Client: The target is a DUF6188 family protein from Intrasporangium.

Target sequence: MIPSLSDKVLEIAKLDFALMLWTEDNWQITLAGDAVIRRPDHVAERVDTTAQEDQPPESVRALIGRKITGLSVSDRGDLTLSLDDIVIECPVGVDYESWQLNGPRGEIIVCGPGGRLTEWGPRRD

Starting minibinder sequence: MKSREELIEEYLEKNLSEIYEYFKERYDKLKEKYGPDDDRTKYFGSVLEQLEEVKNTKDKKKKKVRVKRIFLFLKYILEYYLYNQ

The predicted pose of the binder on its target:
């Protein structure tokens, strides 16, 4: 079951062999596919998710502090994350994992090769 | 005398073998209990295939990226199984 994550605020954004995003309440979104950031008045920006950069591109840094307004996954497994008027797209890949969602209660959703979604958690109390 | 790059490669390969063994054991247990068509069994199967591919990857840069990503994606799954033992 895909969480909406609406109203959560991104606190951290890193480019460390994946585009890695954390919310203030400990959700993590990891994008390893061919991620694209779409912003008003900007050309669509592809993110090199194979890179490790101590200072990520401005398009990635601009995500920090933004509120999530939507999260959706297509029937094929493509992920779309909305931050008001900023949209991040991560299409499914054929050979490797494309994205993963991790929640503060141990929720795990991984989009594996070809778009297969596999889930673990949450922790049982 | 081994270069720094050779020492890094040996470290990564050693850790890959330990990770492979862990996931092989988990894969076998899932397959026995839930069958080969279970989503988690299939996911662990794909992980084993990726680890085999990395072992045969000659390009050191590609190997490093693949190894780092495999660890990045497996971290929380490994924690799940440790927590729920």
């Amino acid at each position: 079951m895909i969480p909406s994550l609406s109203d959560k605020v991104l606190e951290i954004a890193k480019l460390d062999f994946a585009l890695m995003l954390w919310t203030e309440d400990n959700w993590q979104i990891t994008l390893a596919g061919d991620a694209v950031i779409r912003r008003p008045d900007h050309v669509a920006e592809r993110v090199d998710t194979t890179a490790q950069e101590d200072q990520p591109p401005e398009s990635v840094r601009a995500l920090i502090g933004r509120k999530i307004t939507g999260l959706s996954v297509s029937d094929r497994g493509d992920l779309t994350l909305s931050l008001d008027d900023i949209v991040i797209e991560c299409p499914v890949g054929v050979d490797y994992e494309s994205w993963q969602l991790n929640g503060p209660r141990g929720e795990i959703i991984v989009c594996g090769p070809g778009g297969r979604l596999t889930e673990w958690g949450p922790r049982r109390d | 005398m081994k270069s720094r790059e050779e020492l890094i490669e040996e470290y990564l390969e050693k850790n890959l073998s330990e990770i492979y063994e862990y996931f092989k054991e988990r894969y076998d247990k899932l397959k026995e209990k839930y069958g080969p068509d279970d989503d988690r069994t299939k996911y662990f199967g794909s992980v084993l295939e990726q680890l085999e591919e990395v072992k045969n990857t000659k390009d050191k840069k590609k190997k490093k990226v693949r190894v780092k990503r495999i660890f990045l994606f497996l971290k929380y799954i490994l924690e799940y199984y440790l927590y729920n033992q």

Consultant: All the structures and binding changes here come from a computational model assessing predicted interfaces, not from measurements.

Client: What happens to the starting binder with Y43F, S46A, F73A and Y83A together?

Consultant: Computed binding goes down sharply, and the mutant has no reliable docked position. In the starting design, our reference, Tyr43 hydrogen-bonds to the target's Glu97, Ser46 rests on its Pro113 and Tyr83 on its Arg123. The binder's Phe73 nestles among the target's Thr30, Ala32, Glu97, Trp99, Gln100 and Val110. Every swap trims away atoms, but their effects can't be separated.

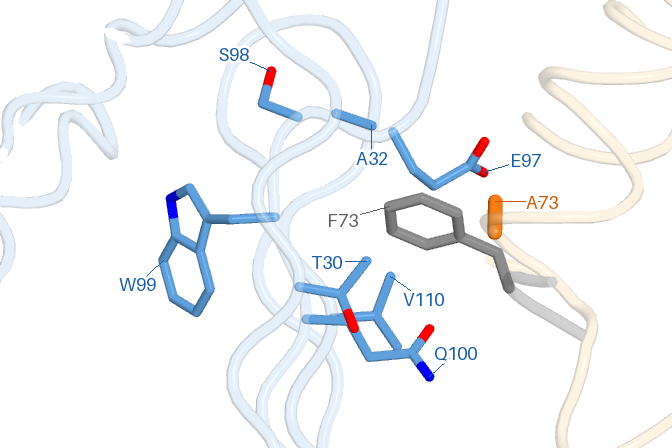
F73A is shown near the target's Thr30, Trp99 and Val110, with the old side chain gray, the new one orange and target residues blue. Dashes in these pictures mark polar contacts in a single prediction; some don't hold up in repeat predictions, and the text doesn't count them.

Client: How about R66F, in the binder's third helix?

Consultant: It is predicted to weaken binding greatly. Arg66 lies against the target's Tyr96, whereas phenylalanine finds no lasting partner. In the binder's second helix, Arg40 and Gln50 also lose hydrogen bonds to the target. A rigid ring may fit here less well than arginine's flexible chain.

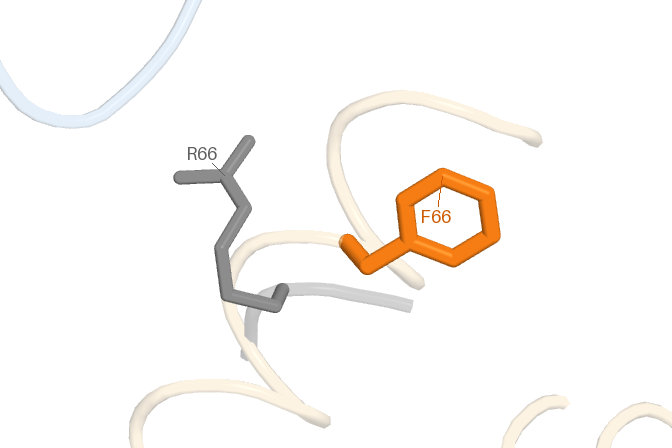
R66F is shown with the old binder superimposed on the new pose and no target residue near enough to draw.

Client: And Y83W?

Consultant: Predicted binding is essentially unchanged. Tryptophan leans on the target's Arg123 just as tyrosine does, so either aromatic face seems to serve. The reference keeps Tyr83.

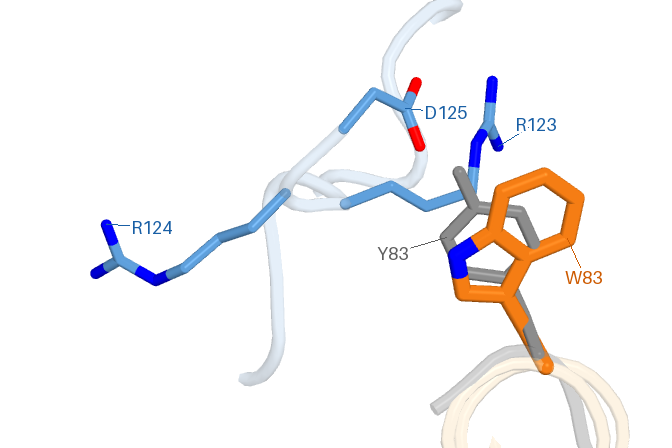
Y83W is shown beside the target's Arg123, Arg124 and Asp125.

Client: What does F73V do?

Consultant: This mutant is a far poorer predicted binder, with no dependable pose. Valine is hydrophobic but short and branched, and probably cannot fill the space that the phenyl ring occupies between the target's Thr30, Trp99 and Val110.

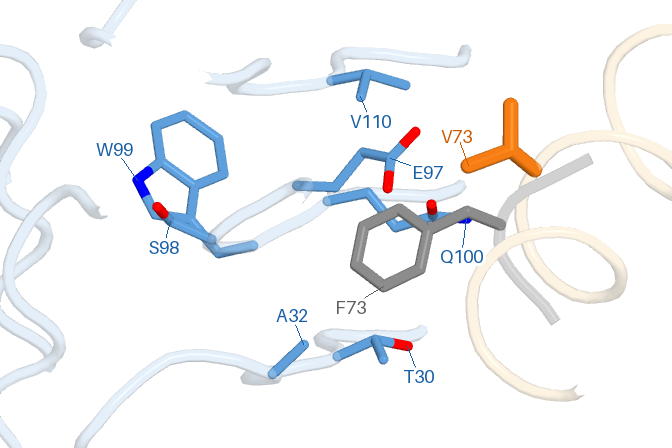
F73V is shown among the target's Thr30, Ala32, Trp99 and Val110.

Client: And F73M at the same position?

Consultant: It is expected to hurt badly. Methionine keeps the backbone hydrogen bond to the target's Gln100 and still touches Glu97, but loses the packing on Thr30, Ala32, Trp99 and Val110. That suggests the site needs a broad, flat ring, and greasiness alone is insufficient.

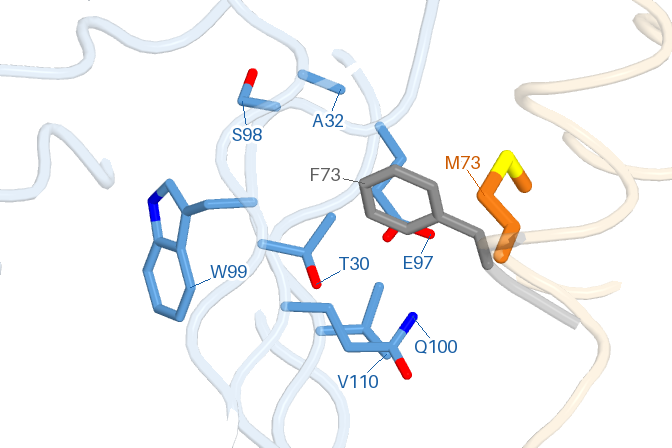
F73M is shown with the target's Glu97, Gln100 and neighboring residues.

Client: What about combining S46G, Q50L, F73V and I77M?

Consultant: The set is predicted to impair binding severely, leaving the docking uncertain. Leucine cannot reproduce Gln50's hydrogen bond to the target's Glu97, glycine removes the side chain touching its Pro113, and methionine reshapes Ile77's contact with its Ile108 and Trp120. F73V alone is comparably damaging, though, so we learn little about the other swaps.

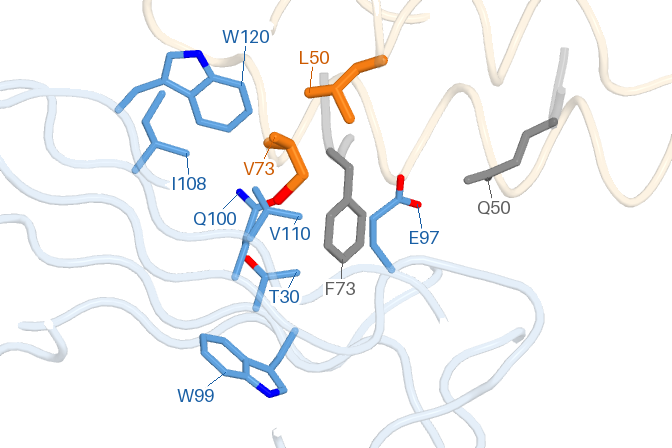
F73V and Q50L are shown near the target's Glu97, Trp99 and Val110.

Client: How does Y80R fare?

Consultant: Computed binding falls a long way. Tyr80 covers the target's Trp120 and Gly121. Arginine still touches Trp120 and makes hydrogen bonds to the backbone of Gly106 and Gly121, but the binder's Arg40 loses its hold on the target's Glu119 and Trp120, and Phe73 slips off the target's Val110. The new bonds may come at the cost of the surrounding fit.

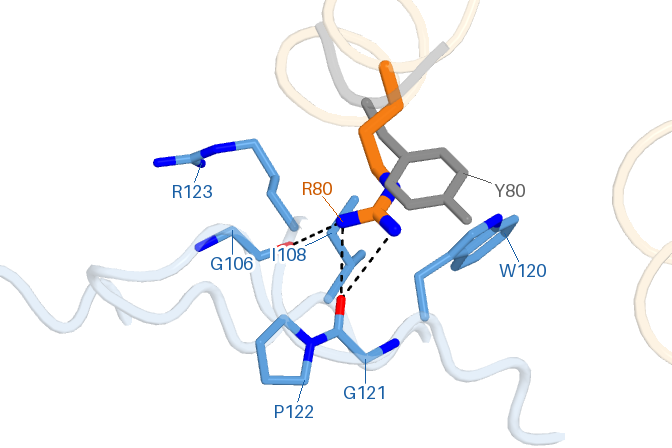
Y80R is shown near the target's Gly106, Trp120 and Gly121.

Client: What is the prediction for Y76P?

Consultant: It is predicted to improve binding, and this mutant becomes the reference. Tyr76 hydrogen-bonds to the target's Gln28 and lies against Asn102 and Ile108. Proline gives up Gln28 and keeps the other two. The contacts don't explain the gain, particularly as proline usually strains a helix. Perhaps its compact ring sits more comfortably here.

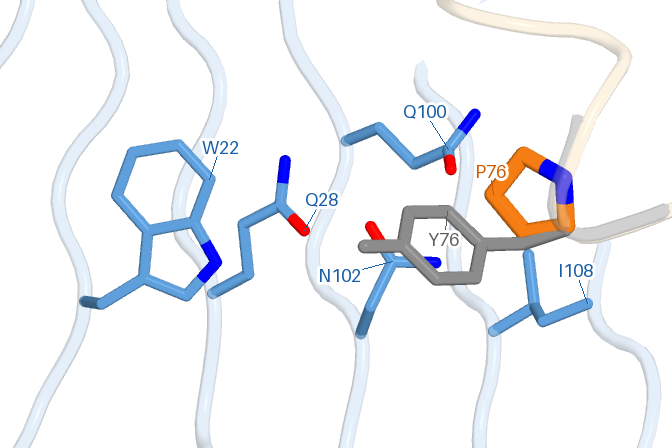
Y76P is shown beside the target's Gln28, Asn102 and Ile108.

Client: With Pro76 in place, what about R66Y?

Consultant: That is expected to hurt. Tyrosine does rest against the target's Tyr96, as arginine does, but the binder's Glu53 stops packing on that same residue. Together with R66F, this suggests that an aromatic ring at 66 disturbs nearby contacts, so Arg66 stays.

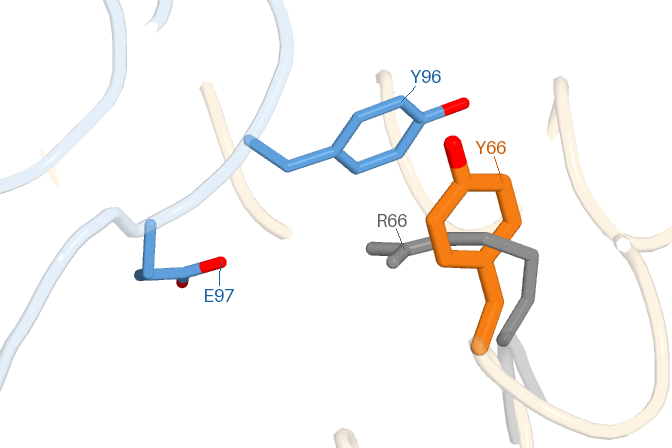
R66Y is shown next to the target's Tyr96 and Glu97.

Client: Suppose we make R69F, F73H, P76L and Y80V.

Consultant: Predicted binding is much weaker, and no convincing complex emerges. The binder's Arg69 hydrogen-bonds to the backbone of the target's Phe17, Ala32 and Thr49, which a phenyl side chain cannot do. Histidine makes position 73 more polar, leucine adds bulk at 76, and valine removes the ring over the target's Trp120. Any of these could contribute.

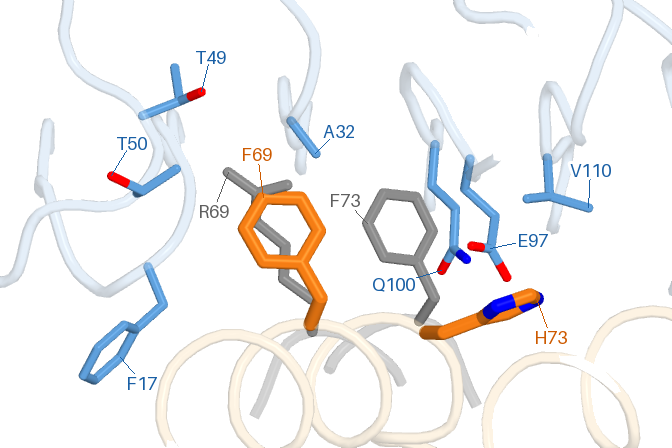
F73H and R69F are shown near the target's Phe17, Ala32 and Val110, with the mutant superimposed on the earlier design's pose.

Client: Does E79V matter?

Consultant: Computed binding holds about level. Neither glutamate nor valine stays in touch with the target from this third-helix position. The binder's Lys64 picks up a contact with the target's Phe17, without evident benefit, and the swap isn't kept.

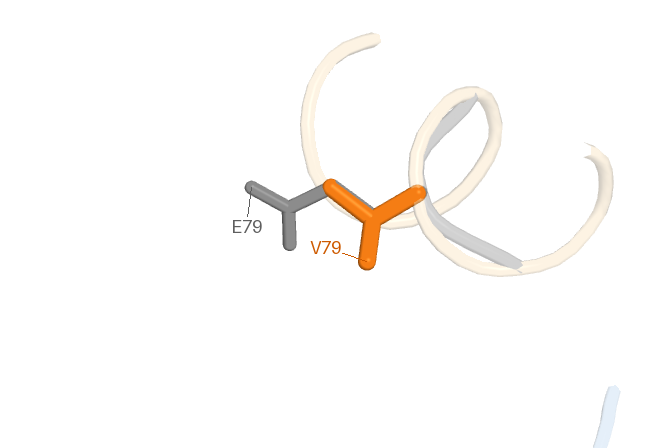
E79V is shown with no target residue close enough to draw.

Client: And N84E?

Consultant: It is expected neither to help nor to hurt. Asn84 only grazes the target's Arg123 and Arg124, and glutamate forms no lasting contact despite those positive charges. Elsewhere the binder's Lys68 gains a salt bridge to the target's Asp16, but the reference stands.

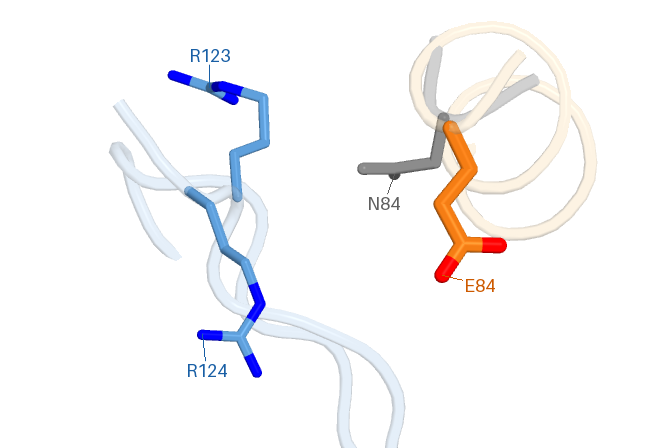
N84E is shown near the target's Arg123 and Arg124.

Client: What about K42V, E49K, V65Q and L74T together?

Consultant: This mutant is a better predicted binder and takes over as the reference. Lys42 puts a positive charge beside the target's Arg116, and valine keeps the packing without the repulsion. Nearby, the binder's Asp37 and Asp39 gain backbone hydrogen bonds to the target's Arg116 and Thr118, respectively. Gln65 touches the target's Phe17 and Thr50 as valine does, while binder positions 49 and 74 make no regular contact before or after. Charge relief is a plausible reason, but no swap is isolated.

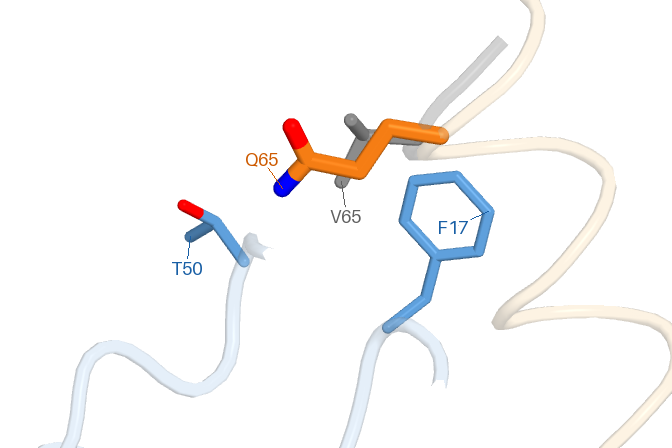
V65Q is shown against the target's Phe17 and Thr50.

Client: From there, how do F44Y, P76A, Y80E and N84R do?

Consultant: They are predicted to weaken binding substantially. Tyr44 still meets the target's Trp120, but Ala76 keeps only Ile108 and loses Asn102, and neither Glu80 nor Arg84 holds on to the target. The binder's Arg40 and Tyr43 also lose hydrogen bonds to the target's Glu119 and Glu97. The damage can't be assigned to one swap.

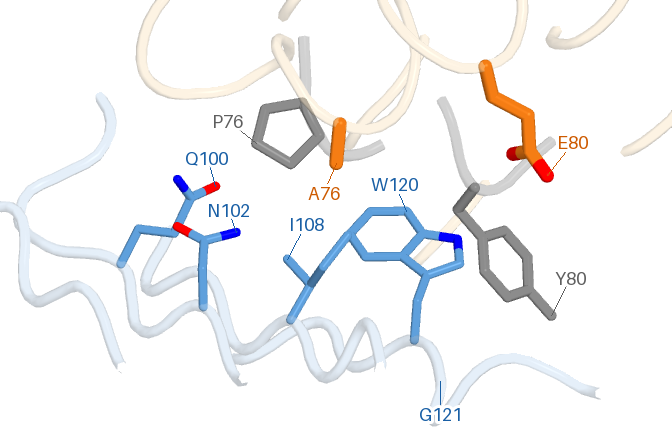
P76A and Y80E are shown near the target's Asn102, Ile108 and Trp120.

Client: And V42Q, E53D, Y81P and Y83R?

Consultant: Computed binding goes down steeply. Gln42 still touches the target's Arg116, but the shorter Asp53 loses the hydrogen bond to its Tyr96. Pro81 gives up both packing and a hydrogen bond with the target's Trp120. Arg83 abandons the target's Arg123, Arg124 and Asp125, all of which Tyr83 engages in the reference. Like-charge repulsion may play a part there, though the losses come together.

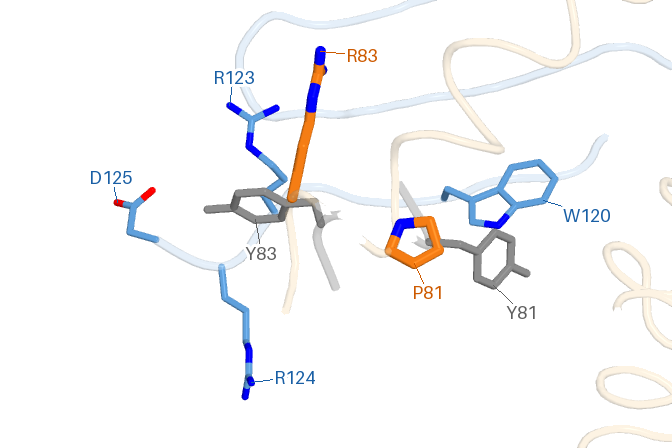
Y83R and Y81P are shown near the target's Trp120, Arg123, Arg124 and Asp125.

Client: What does L78I change?

Consultant: Very little in predicted binding. The two side chains are similar, and neither keeps contact with the target. Packing shifts a little elsewhere, and the reference retains Leu78.

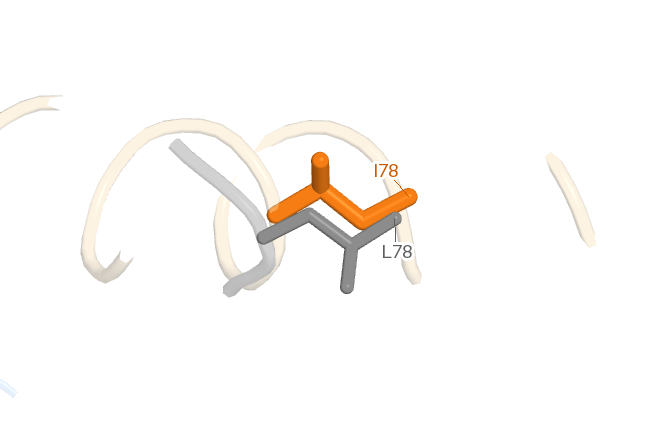
L78I is shown without any target residue in drawing range.

Client: How about D38E, D39S, F44H and Y80K?

Consultant: Computed binding stays about where it is, so the reference remains. Glu38 loses a faint touch on the target's Arg116, and Ser39 loses the salt bridge to it while keeping the backbone bond to Thr118. His44 only brushes the target's Trp120, and Lys80 leaves it. New hydrogen bonds, from the binder's Ser46 to the target's Glu97 and from Leu72's backbone to its Gln100, might compensate, although Tyr43 lets go of Glu97. Evidently a ring at 80 is not always essential.

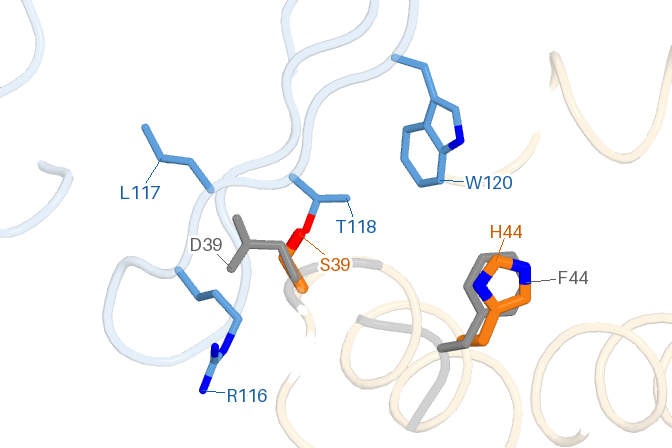
D39S and F44H are shown near the target's Arg116, Thr118 and Trp120.

Client: Which design comes out best overall?

Consultant: The one carrying Y76P plus K42V, E49K, V65Q and L74T. It is a better predicted binder than the start, with a confidently modelled interface.

Final sequence: MKSREELIEEYLEKNLSEIYEYFKERYDKLKEKYGPDDDRTVYFGSVLKQLEEVKNTKDKKKKKQRVKRIFLFTKPILEYYLYNQ

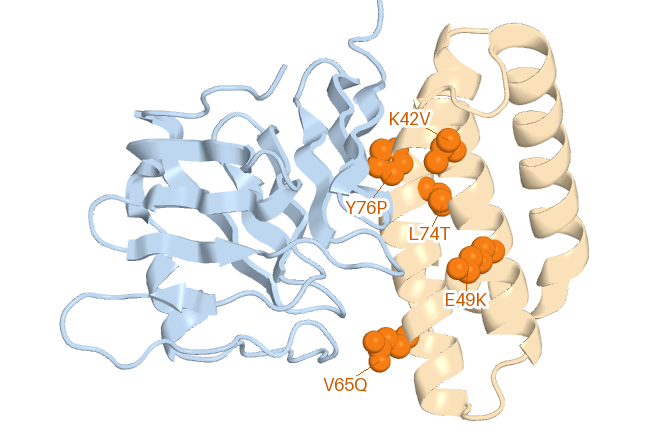
The final complex is shown with the target pale blue, the binder pale orange and the side chains that differ from the start as orange spheres.

Client: So what does this target want from a binder?

Consultant: The predictions most clearly favor phenylalanine at binder position 73, filling the site around the target's Thr30, Trp99 and Val110. They also favor arginine at 66, beside the target's Tyr96, and proline over tyrosine at 76, against its Asn102 and Ile108.

The best model surrounds the target's Trp120 with the binder's Arg40, Tyr43, Phe44, Ile77, Tyr80 and Tyr81. Hydrogen bonds run from Arg69 to the target's backbone, from Tyr43 and Gln50 to its Glu97, and from Glu53 to its Tyr96. Most of these residues change only in groups, so their individual worth is uncertain, as is the apparent preference for an uncharged residue at 42, near the target's Arg116. Binder position 83 accepts tyrosine or tryptophan, and 78, 79 and 84 tolerate the single swaps tried.

The predictions argue against valine or methionine at 73, aromatic rings at 66 and arginine at 80. Extra hydrogen bonds or salt bridges do not by themselves raise computed binding, so preserve the surrounding fit when adding them.